Substitutions in a minibinder against an Inquilinus nucleoside diphosphate kinase regulator

The target was the nucleoside diphosphate kinase regulator from Inquilinus.

Target sequence: MSRSSLPKRPEIHVTAGDFDRLAALADAAADAFPAIADFLADELERAQIIDAAAAKGVVQMHSTVSYRDAETGDEHTVTLVYPEEADIEAGRLSVLTPVGVALIGLRRGQTITWVTPSGKPRNLTVTKIERAQAAA

Starting binder sequence: DEKKKLAKELDELYFYLLELGEQGDVKGFEKALKKFKEVAKKIPLPEEKRKILNDAVEYLEYIFNKLKKQNQ

The predicted pose of the binder on its target:
């Protein structure tokens, strides 16, 4: 047994309500989008359930998140939402996207590296998090 | 299994469409979106899972319309 079995990705921190809803989303998406659903389900397996006070500084559902793409230097700001709430014009990004799954649970300053199915590496750094808002 | 094959294709097309959108490739996006919709019609899904797929189609169509306006 290897004691150096490193965590592959950091644990995410979610409220109980969002955990339940995200789990239901992963189940519902698995038949049409197995890779994204598996990604979300894997993140939820490592989730730590927290209350709202402990969610301070962590990307949650309905958080408005600024992040920087290391490859382009571009900064983007999105609000993480459930798929039925998505609206690109308003900056609302579905969590059922590779970027959405990657961002949830990260802290300010944290960088995530992930590889698209096409083999393209993405390195995104969270630069700002605004508190979650009530679901629309 | 036919459902699993269609689901894999939808998944791959979804990632590909999102990439094409980031690249601003309007013609490639249009072609892939047509294929995505075609596969989406074939896959047998219960109503609640069909909603997930329908939301994805609406999102992709919104991206396409935005791309067309930017490239006119």
């Amino acid at each position: 047994m290897s004691r150096s079995s490193l965590p592959k990705r950091p644990e995410i921190h979610v409220t109980a309500g969002d955990f339940d809803r995200l789990a239901a989303l992963a189940d519902a998406a698995a038949d049409a989008f197995p890779a994204i659903a598996d990604f979300l389900a894997d993140e939820l397996e490592r989730a730590q359930i927290i209350d709202a006070a402990a969610a301070k500084g962590v990307v949650q559902m309905h958080s408005t998140v600024s992040y920087r793409d290391a490859e382009t230097g571009d900064e983007h700001t999105v609000t993480l939402v459930y798929p039925e709430e998505a609206d690109i014009e308003a900056g609302r990004l579905s969590v059922l996207t590779p970027v959405g799954v990657a961002l949830i649970g990260l802290r300010r300053g944290q960088t995530i590296t992930w590889v698209t199915p096409s083999g393209k590496p993405r390195n995104l750094t969270v630069t700002k998090i605004e508190r979650a808002q009530a679901a629309a | 299994d036919e459902k699993k094959k269609l689901a894999k294709e939808l998944d791959e097309l979804y990632f590909y469409l999102l990439e094409l959108g980031e690249q601003g490739d309007v013609k490639g996006f249009e072609k892939a979106l047509k294929k995505f919709k075609e596969v989406a019609k074939k896959i047998p899904l219960p109503e609640e899972k069909r909603k997930i797929l329908n939301d994805a189609v609406e999102y992709l169509e919104y991206i396409f319309n935005k791309l067309k306006k930017q490239n006119q």

All structures and effects on binding were computed predictions, not measurements.

When the binder carried p.Glu19Leu, p.Glu22Arg, p.Ile43His and p.Leu45Tyr, predicted affinity fell sharply below the baseline, initially the starting design. In helix 1, Glu19 had hydrogen-bonded to target Ser118 and Glu22 had paired with target Arg122, while the loop residues Ile43 and Leu45 lay by target Asp31. This candidate could not be placed reliably, although losing both acidic partners plausibly contributed.

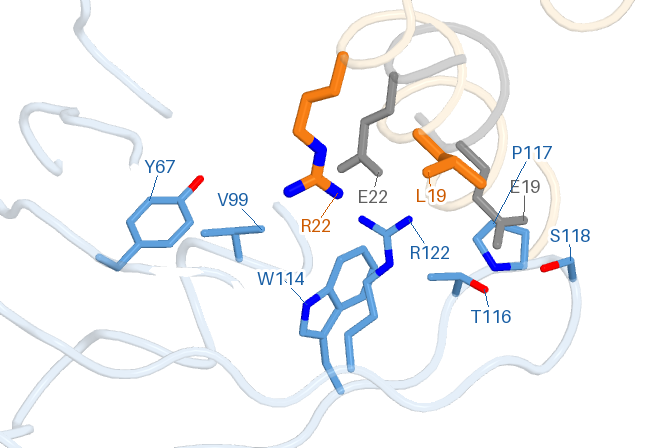
Binder p.Glu22Arg and p.Glu19Leu near target Ser118 and Arg122, with old side chains gray, new ones orange and target residues blue. Dashes in these pictures mark polar contacts in a single prediction; some don't hold up in repeat predictions, and the text doesn't count them.

Following p.Leu18Gln and p.Leu45Pro, the target was predicted to be bound less well than by the baseline. Leu18 in helix 1 had grazed target Thr97 and Pro98, and Leu45 had rested against target Asp31. The modelled arrangement was uncertain, and the effects of added polarity and a constrained loop could not be separated.

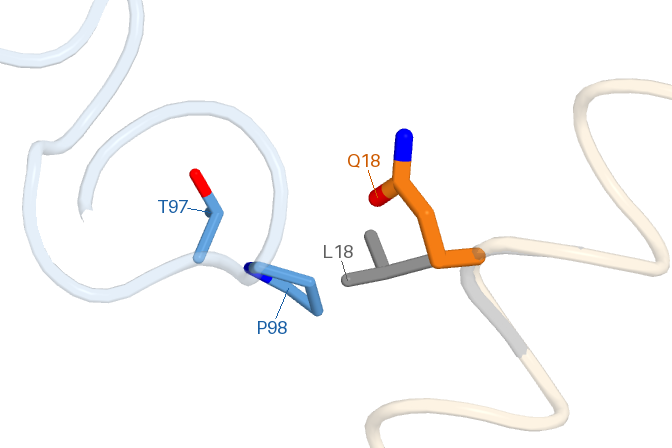
Binder p.Leu18Gln, superposed on the baseline pose, near target Thr97 and Pro98.

For p.Tyr14Val, the model expected binding to fall. This helix 1 tyrosine had contacted target Phe33 and Ile36 and hydrogen-bonded to the backbone of target Leu96. No dependable complex emerged, but valine lacks both the ring and the hydroxyl, which probably explained the loss.

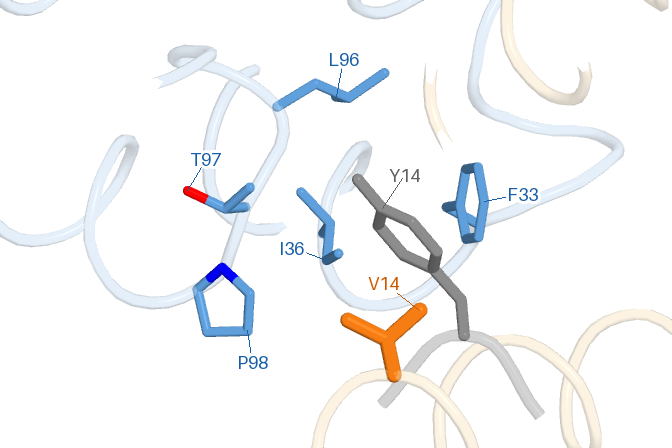
Binder p.Tyr14Val near target Phe33, Ile36 and Leu96.

The p.Ala56Val variant appeared in the model to bind less strongly than the baseline. Ala56 in helix 3 had faced target Phe33. A branched side chain may have crowded that ring in this sequence background, though the placement was too uncertain to show it.

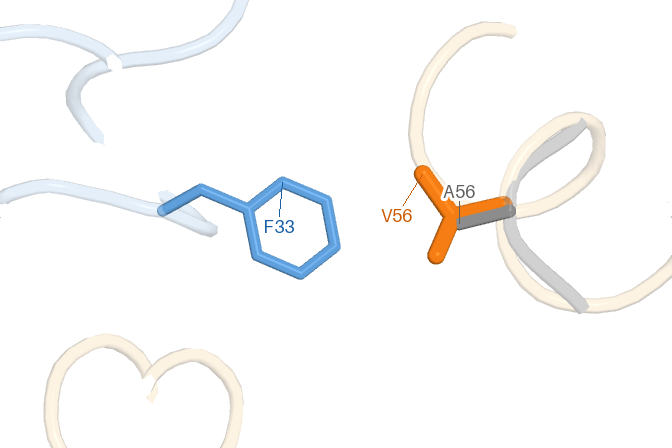
Binder p.Ala56Val, superposed on the baseline pose, beside target Phe33.

The substitution p.Ile52Val was expected to raise affinity, and this candidate became the baseline. The shorter helix 3 side chain kept its contacts with target Ala28, Ala29 and Phe33. Binder Asp55 gained contact with target Pro83, while binder Tyr62 lost contact with target Ile88. Removing one carbon may have let the helix settle more comfortably.

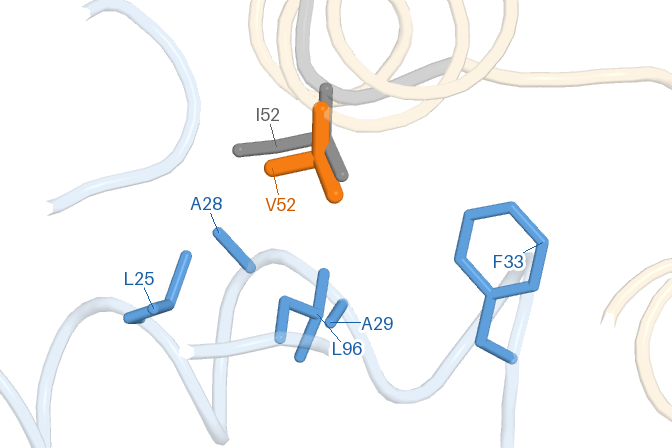
Binder p.Ile52Val near target Ala28, Ala29 and Phe33.

When the binder carried p.Phe36Trp and p.Leu45Ile, predicted affinity dropped steeply. Phe36 in helix 2 had met target Phe33, and Leu45 had adjoined target Asp31. Both replacements were hydrophobic, suggesting that shape mattered, but without a trustworthy structure neither could be singled out.

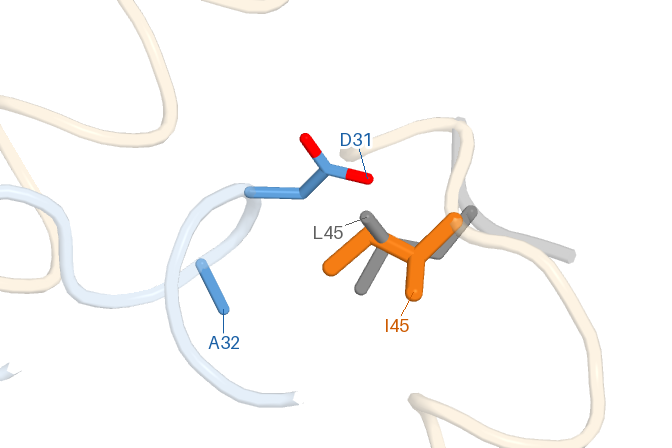
Binder p.Leu45Ile near target Asp31 and Ala32.

Following p.Asp11Asn and p.Lys49Glu, modelled binding was far weaker than the baseline's. Asp11 in helix 1 had lain along target Phe33, Pro34 and Ala35, hydrogen-bonding to the Ala35 backbone. Lys49 in helix 3 had formed a salt bridge with target Asp31. The pose was unresolved, but neutralizing one acid and turning an ion pair into a repulsion could both have hurt.

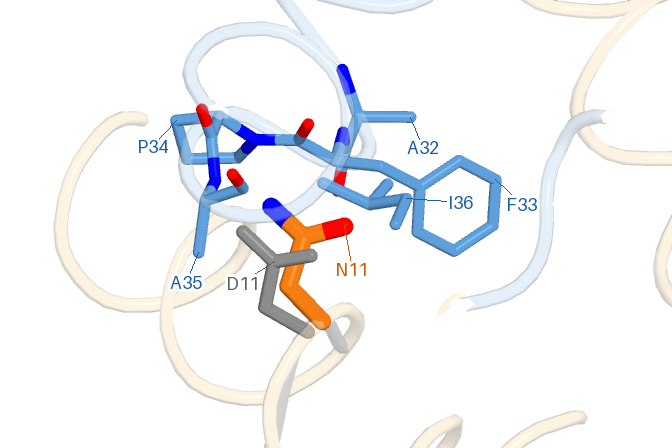
Binder p.Asp11Asn, superposed on the baseline pose, near target Phe33, Pro34 and Ala35.

For p.Leu10His, p.Glu19Lys, p.Glu22Lys and p.Asp55Asn, the model expected binding to fall sharply. Leu10 in helix 1 had touched target Ala32, the glutamates had engaged target Ser118 and Arg122, and Asp55 had sat by target Pro83 and Glu84. No convincing placement was found. Reversed charges near target Arg122 and a polar residue at binder position 10 may have outweighed any relief of repulsion at position 55.

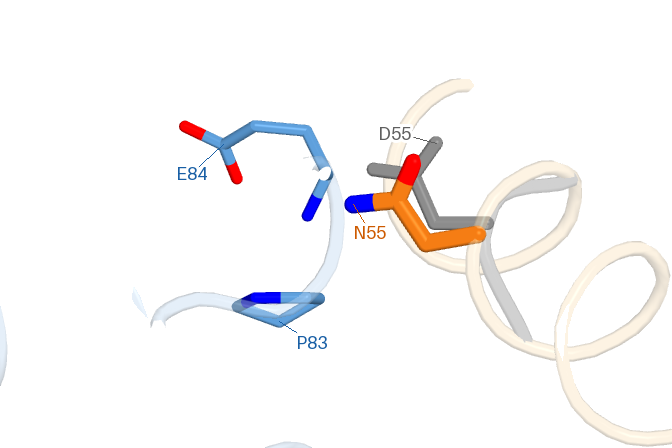
Binder p.Asp55Asn, superposed on the baseline pose, near target Pro83 and Glu84.

The p.Lys49Phe variant seemed, by prediction, to bind much less strongly than the baseline. Phenylalanine could not reproduce the salt bridge to target Asp31, and the binder's position became uncertain. Together with the earlier glutamate variant, this suggested that the site needed a positive charge.

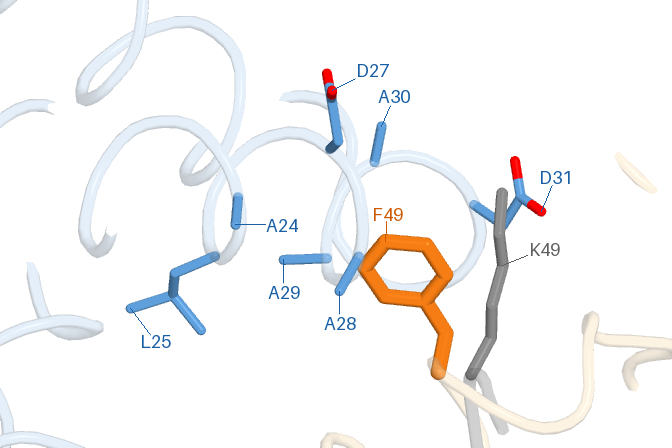
Binder p.Lys49Phe, superposed on the baseline pose, near target Ala28 and Asp31.

The pair p.Phe15Ile and p.Lys66Tyr was expected to raise affinity and was carried forward. Ile15 in helix 1 kept contact with target Ile36, Pro98 and Pro117, but not Ala35. Tyr66 in helix 3 lay against target Ile88 and Glu89, which lysine had only brushed. Binder Tyr14 gained contact with target Ile36, while binder Glu19 lost its bond to target Ser118 and binder Tyr59 left target Ile88. Better nonpolar fit was plausible, but neither substitution was tested alone.

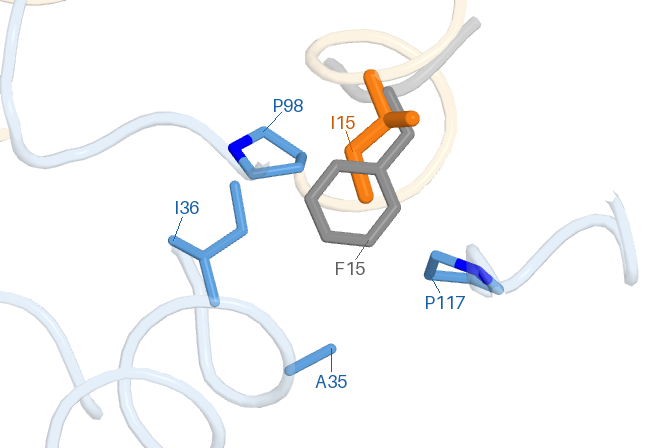
Binder p.Phe15Ile near target Ala35, Ile36, Pro98 and Pro117.

When the binder carried p.Asp55Glu, predicted affinity fell steeply. Aspartate had fitted against target Pro83 and Glu84 despite sharing the latter's charge. Glutamate lost that packing yet remained near the target acid, and binder Tyr14 lost contact with target Thr97. The longer acid apparently kept the repulsion without the compensating fit.

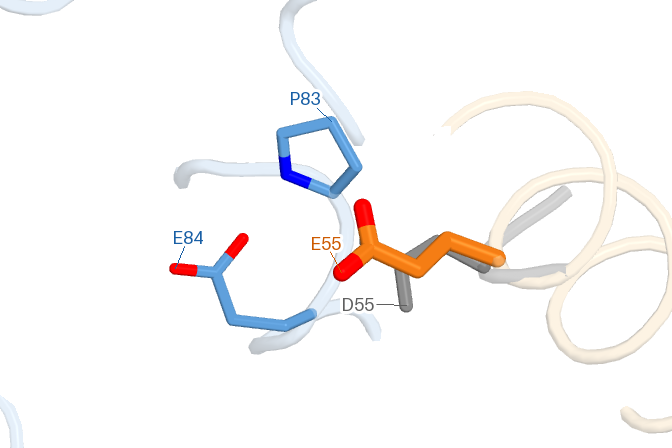
Binder p.Asp55Glu near target Pro83 and Glu84.

Following p.Glu22Arg, the target was predicted to be bound less well. In this baseline, Glu22 only skirted target Val99 and Arg122. Arginine formed a salt bridge with target Asp69 but brought positive charge near target Arg122, which now paired with binder Glu19. Binder Tyr59 also lost contact with target Ser94. The new ion pairs seemingly did not offset these costs.

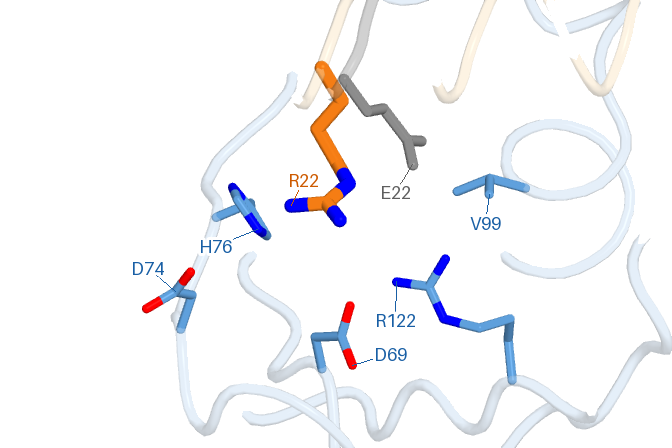
Binder p.Glu22Arg near target Asp69, Val99 and Arg122.

For p.Tyr59Ser and p.Lys69Ser, both in helix 3, the model expected a large fall in binding. Tyr59 had reached target Ala86 and Ser94, whereas serine only grazed target Pro83 and Ala86. Lys69 had paired with target Glu89, whereas serine made no lasting contact. Both truncations probably contributed, in unknown proportions.

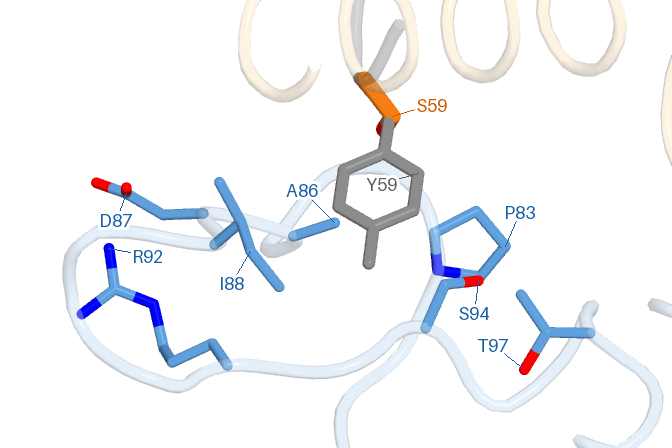
Binder p.Tyr59Ser near target Pro83, Ala86 and Ser94.

The p.Tyr62Lys variant appeared in the model to bind more strongly and became the baseline. Both side chains at this helix 3 position contacted target Asp87. No salt bridge appeared, so the contacts did not explain the gain, although a positive charge may have suited the acidic surroundings.

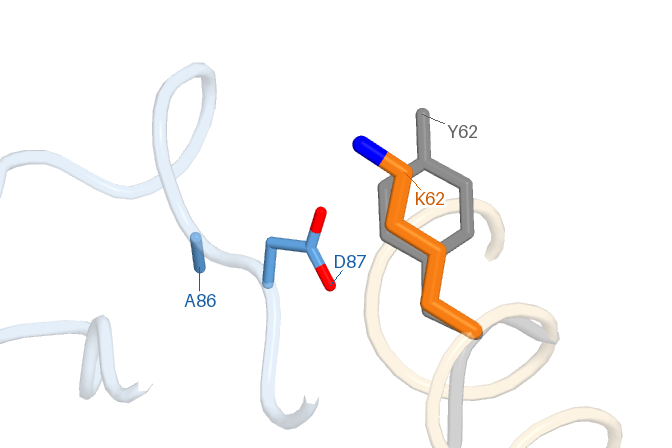
Binder p.Tyr62Lys near target Ala86 and Asp87.

The substitution p.Ala7Met was expected to lower affinity. Ala7 in helix 1 had nestled against target Ala32 and Pro34, whereas methionine touched target Asp31 instead. Binder Leu10 gained contact with target Ala32, but salt bridges from binder Lys3 to target Asp31 and from binder Lys51 to target Glu84 disappeared. The site appeared too tight for a long side chain.

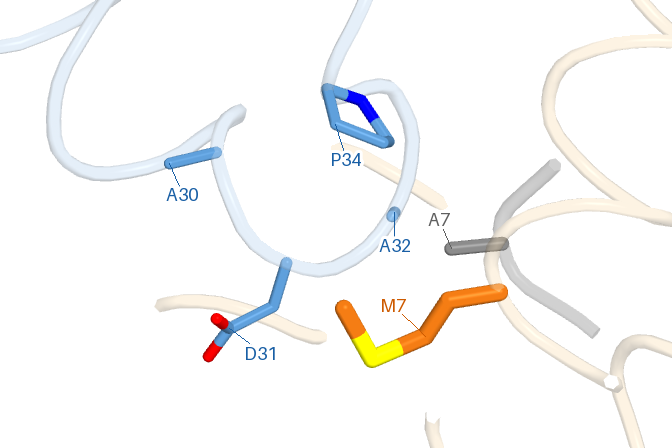
Binder p.Ala7Met near target Asp31, Ala32 and Pro34.

When the binder carried p.Glu48Lys, predicted affinity held about steady, and the baseline was retained. Neither side chain at this helix 3 position made persistent contact with the target, which probably explained why a charge reversal was tolerated.

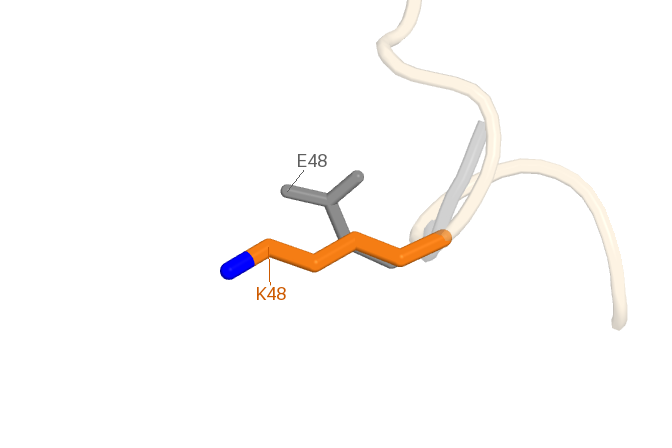
Binder p.Glu48Lys, with no target residue close enough to be drawn.

Following p.Asp11Glu, p.Ile43Met, p.Asp55Phe and p.Ala56Val, the target was predicted to be bound better, and all four were kept. Glu11 preserved the aspartate's contacts and also reached target Ile36, hydrogen-bonding to the backbones of both Ala35 and Ile36. Met43 met target Asp31 more fully than isoleucine had. Phe55 covered target Pro83 and Glu84 without a repelling charge, and Val56 still faced target Phe33.

Elsewhere, binder Lys49 gained contact with target Ala28, binder Val52 shifted from target Ala28 and Ala29 to Leu25, and binder Lys51 lost its salt bridge to target Glu84. No single substitution could be credited. Val56, unfavorable alone in the starting design, was either accommodated by its changed neighbors or outweighed by the other substitutions.

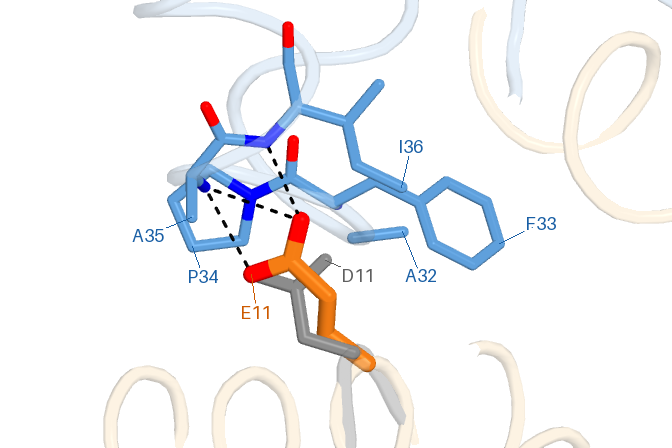
Binder p.Asp11Glu near target Phe33, Pro34, Ala35 and Ile36.

This last candidate was the best overall, with a confidently modelled interface and far stronger predicted binding than the starting design.

Final binder sequence: DEKKKLAKELEELYIYLLELGEQGDVKGFEKALKKFKEVAKKMPLPEEKRKVLNFVVEYLEKIFNYLKKQNQ

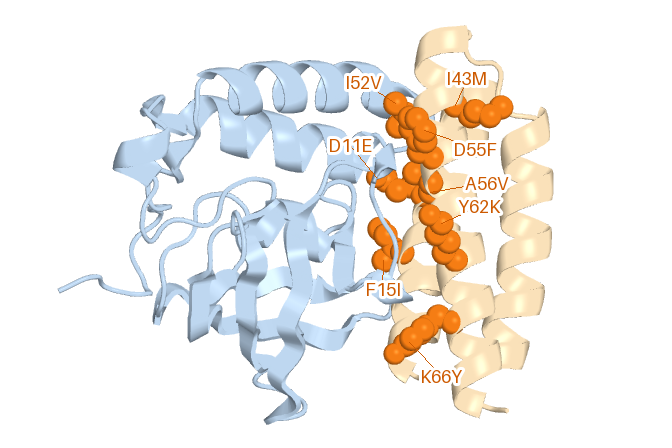
The final complex, with the target pale blue, the binder pale orange and side chains that differ from the start as orange spheres.

Overall, the predictions favored a nonpolar surround for target Phe33, supplied by binder Leu10, Tyr14, Phe36, Leu53 and Val56, with a compact Val52 nearby and a small residue at position 7. Backbone hydrogen bonds from binder Glu11 and Tyr14 complemented this packing, and binder Ile15 covered target Pro98 and Pro117. Along the target stretch from Pro83 to Glu89, the preferred design placed aromatic rings at binder positions 55, 59 and 66, though each was varied to or from its ring only alongside other substitutions.

The predictions also favored complementary charges: binder Lys3 and Lys49 at target Asp31, Lys62 by target Asp87, Lys69 at target Glu89, and Glu22 at target Arg122. They disfavored replacing binder Tyr14 with valine, removing the charge at position 49, enlarging position 7, and placing arginine at 22 or glutamate at 55. Every candidate that replaced binder Leu45 also fared worse, although that position was never changed alone.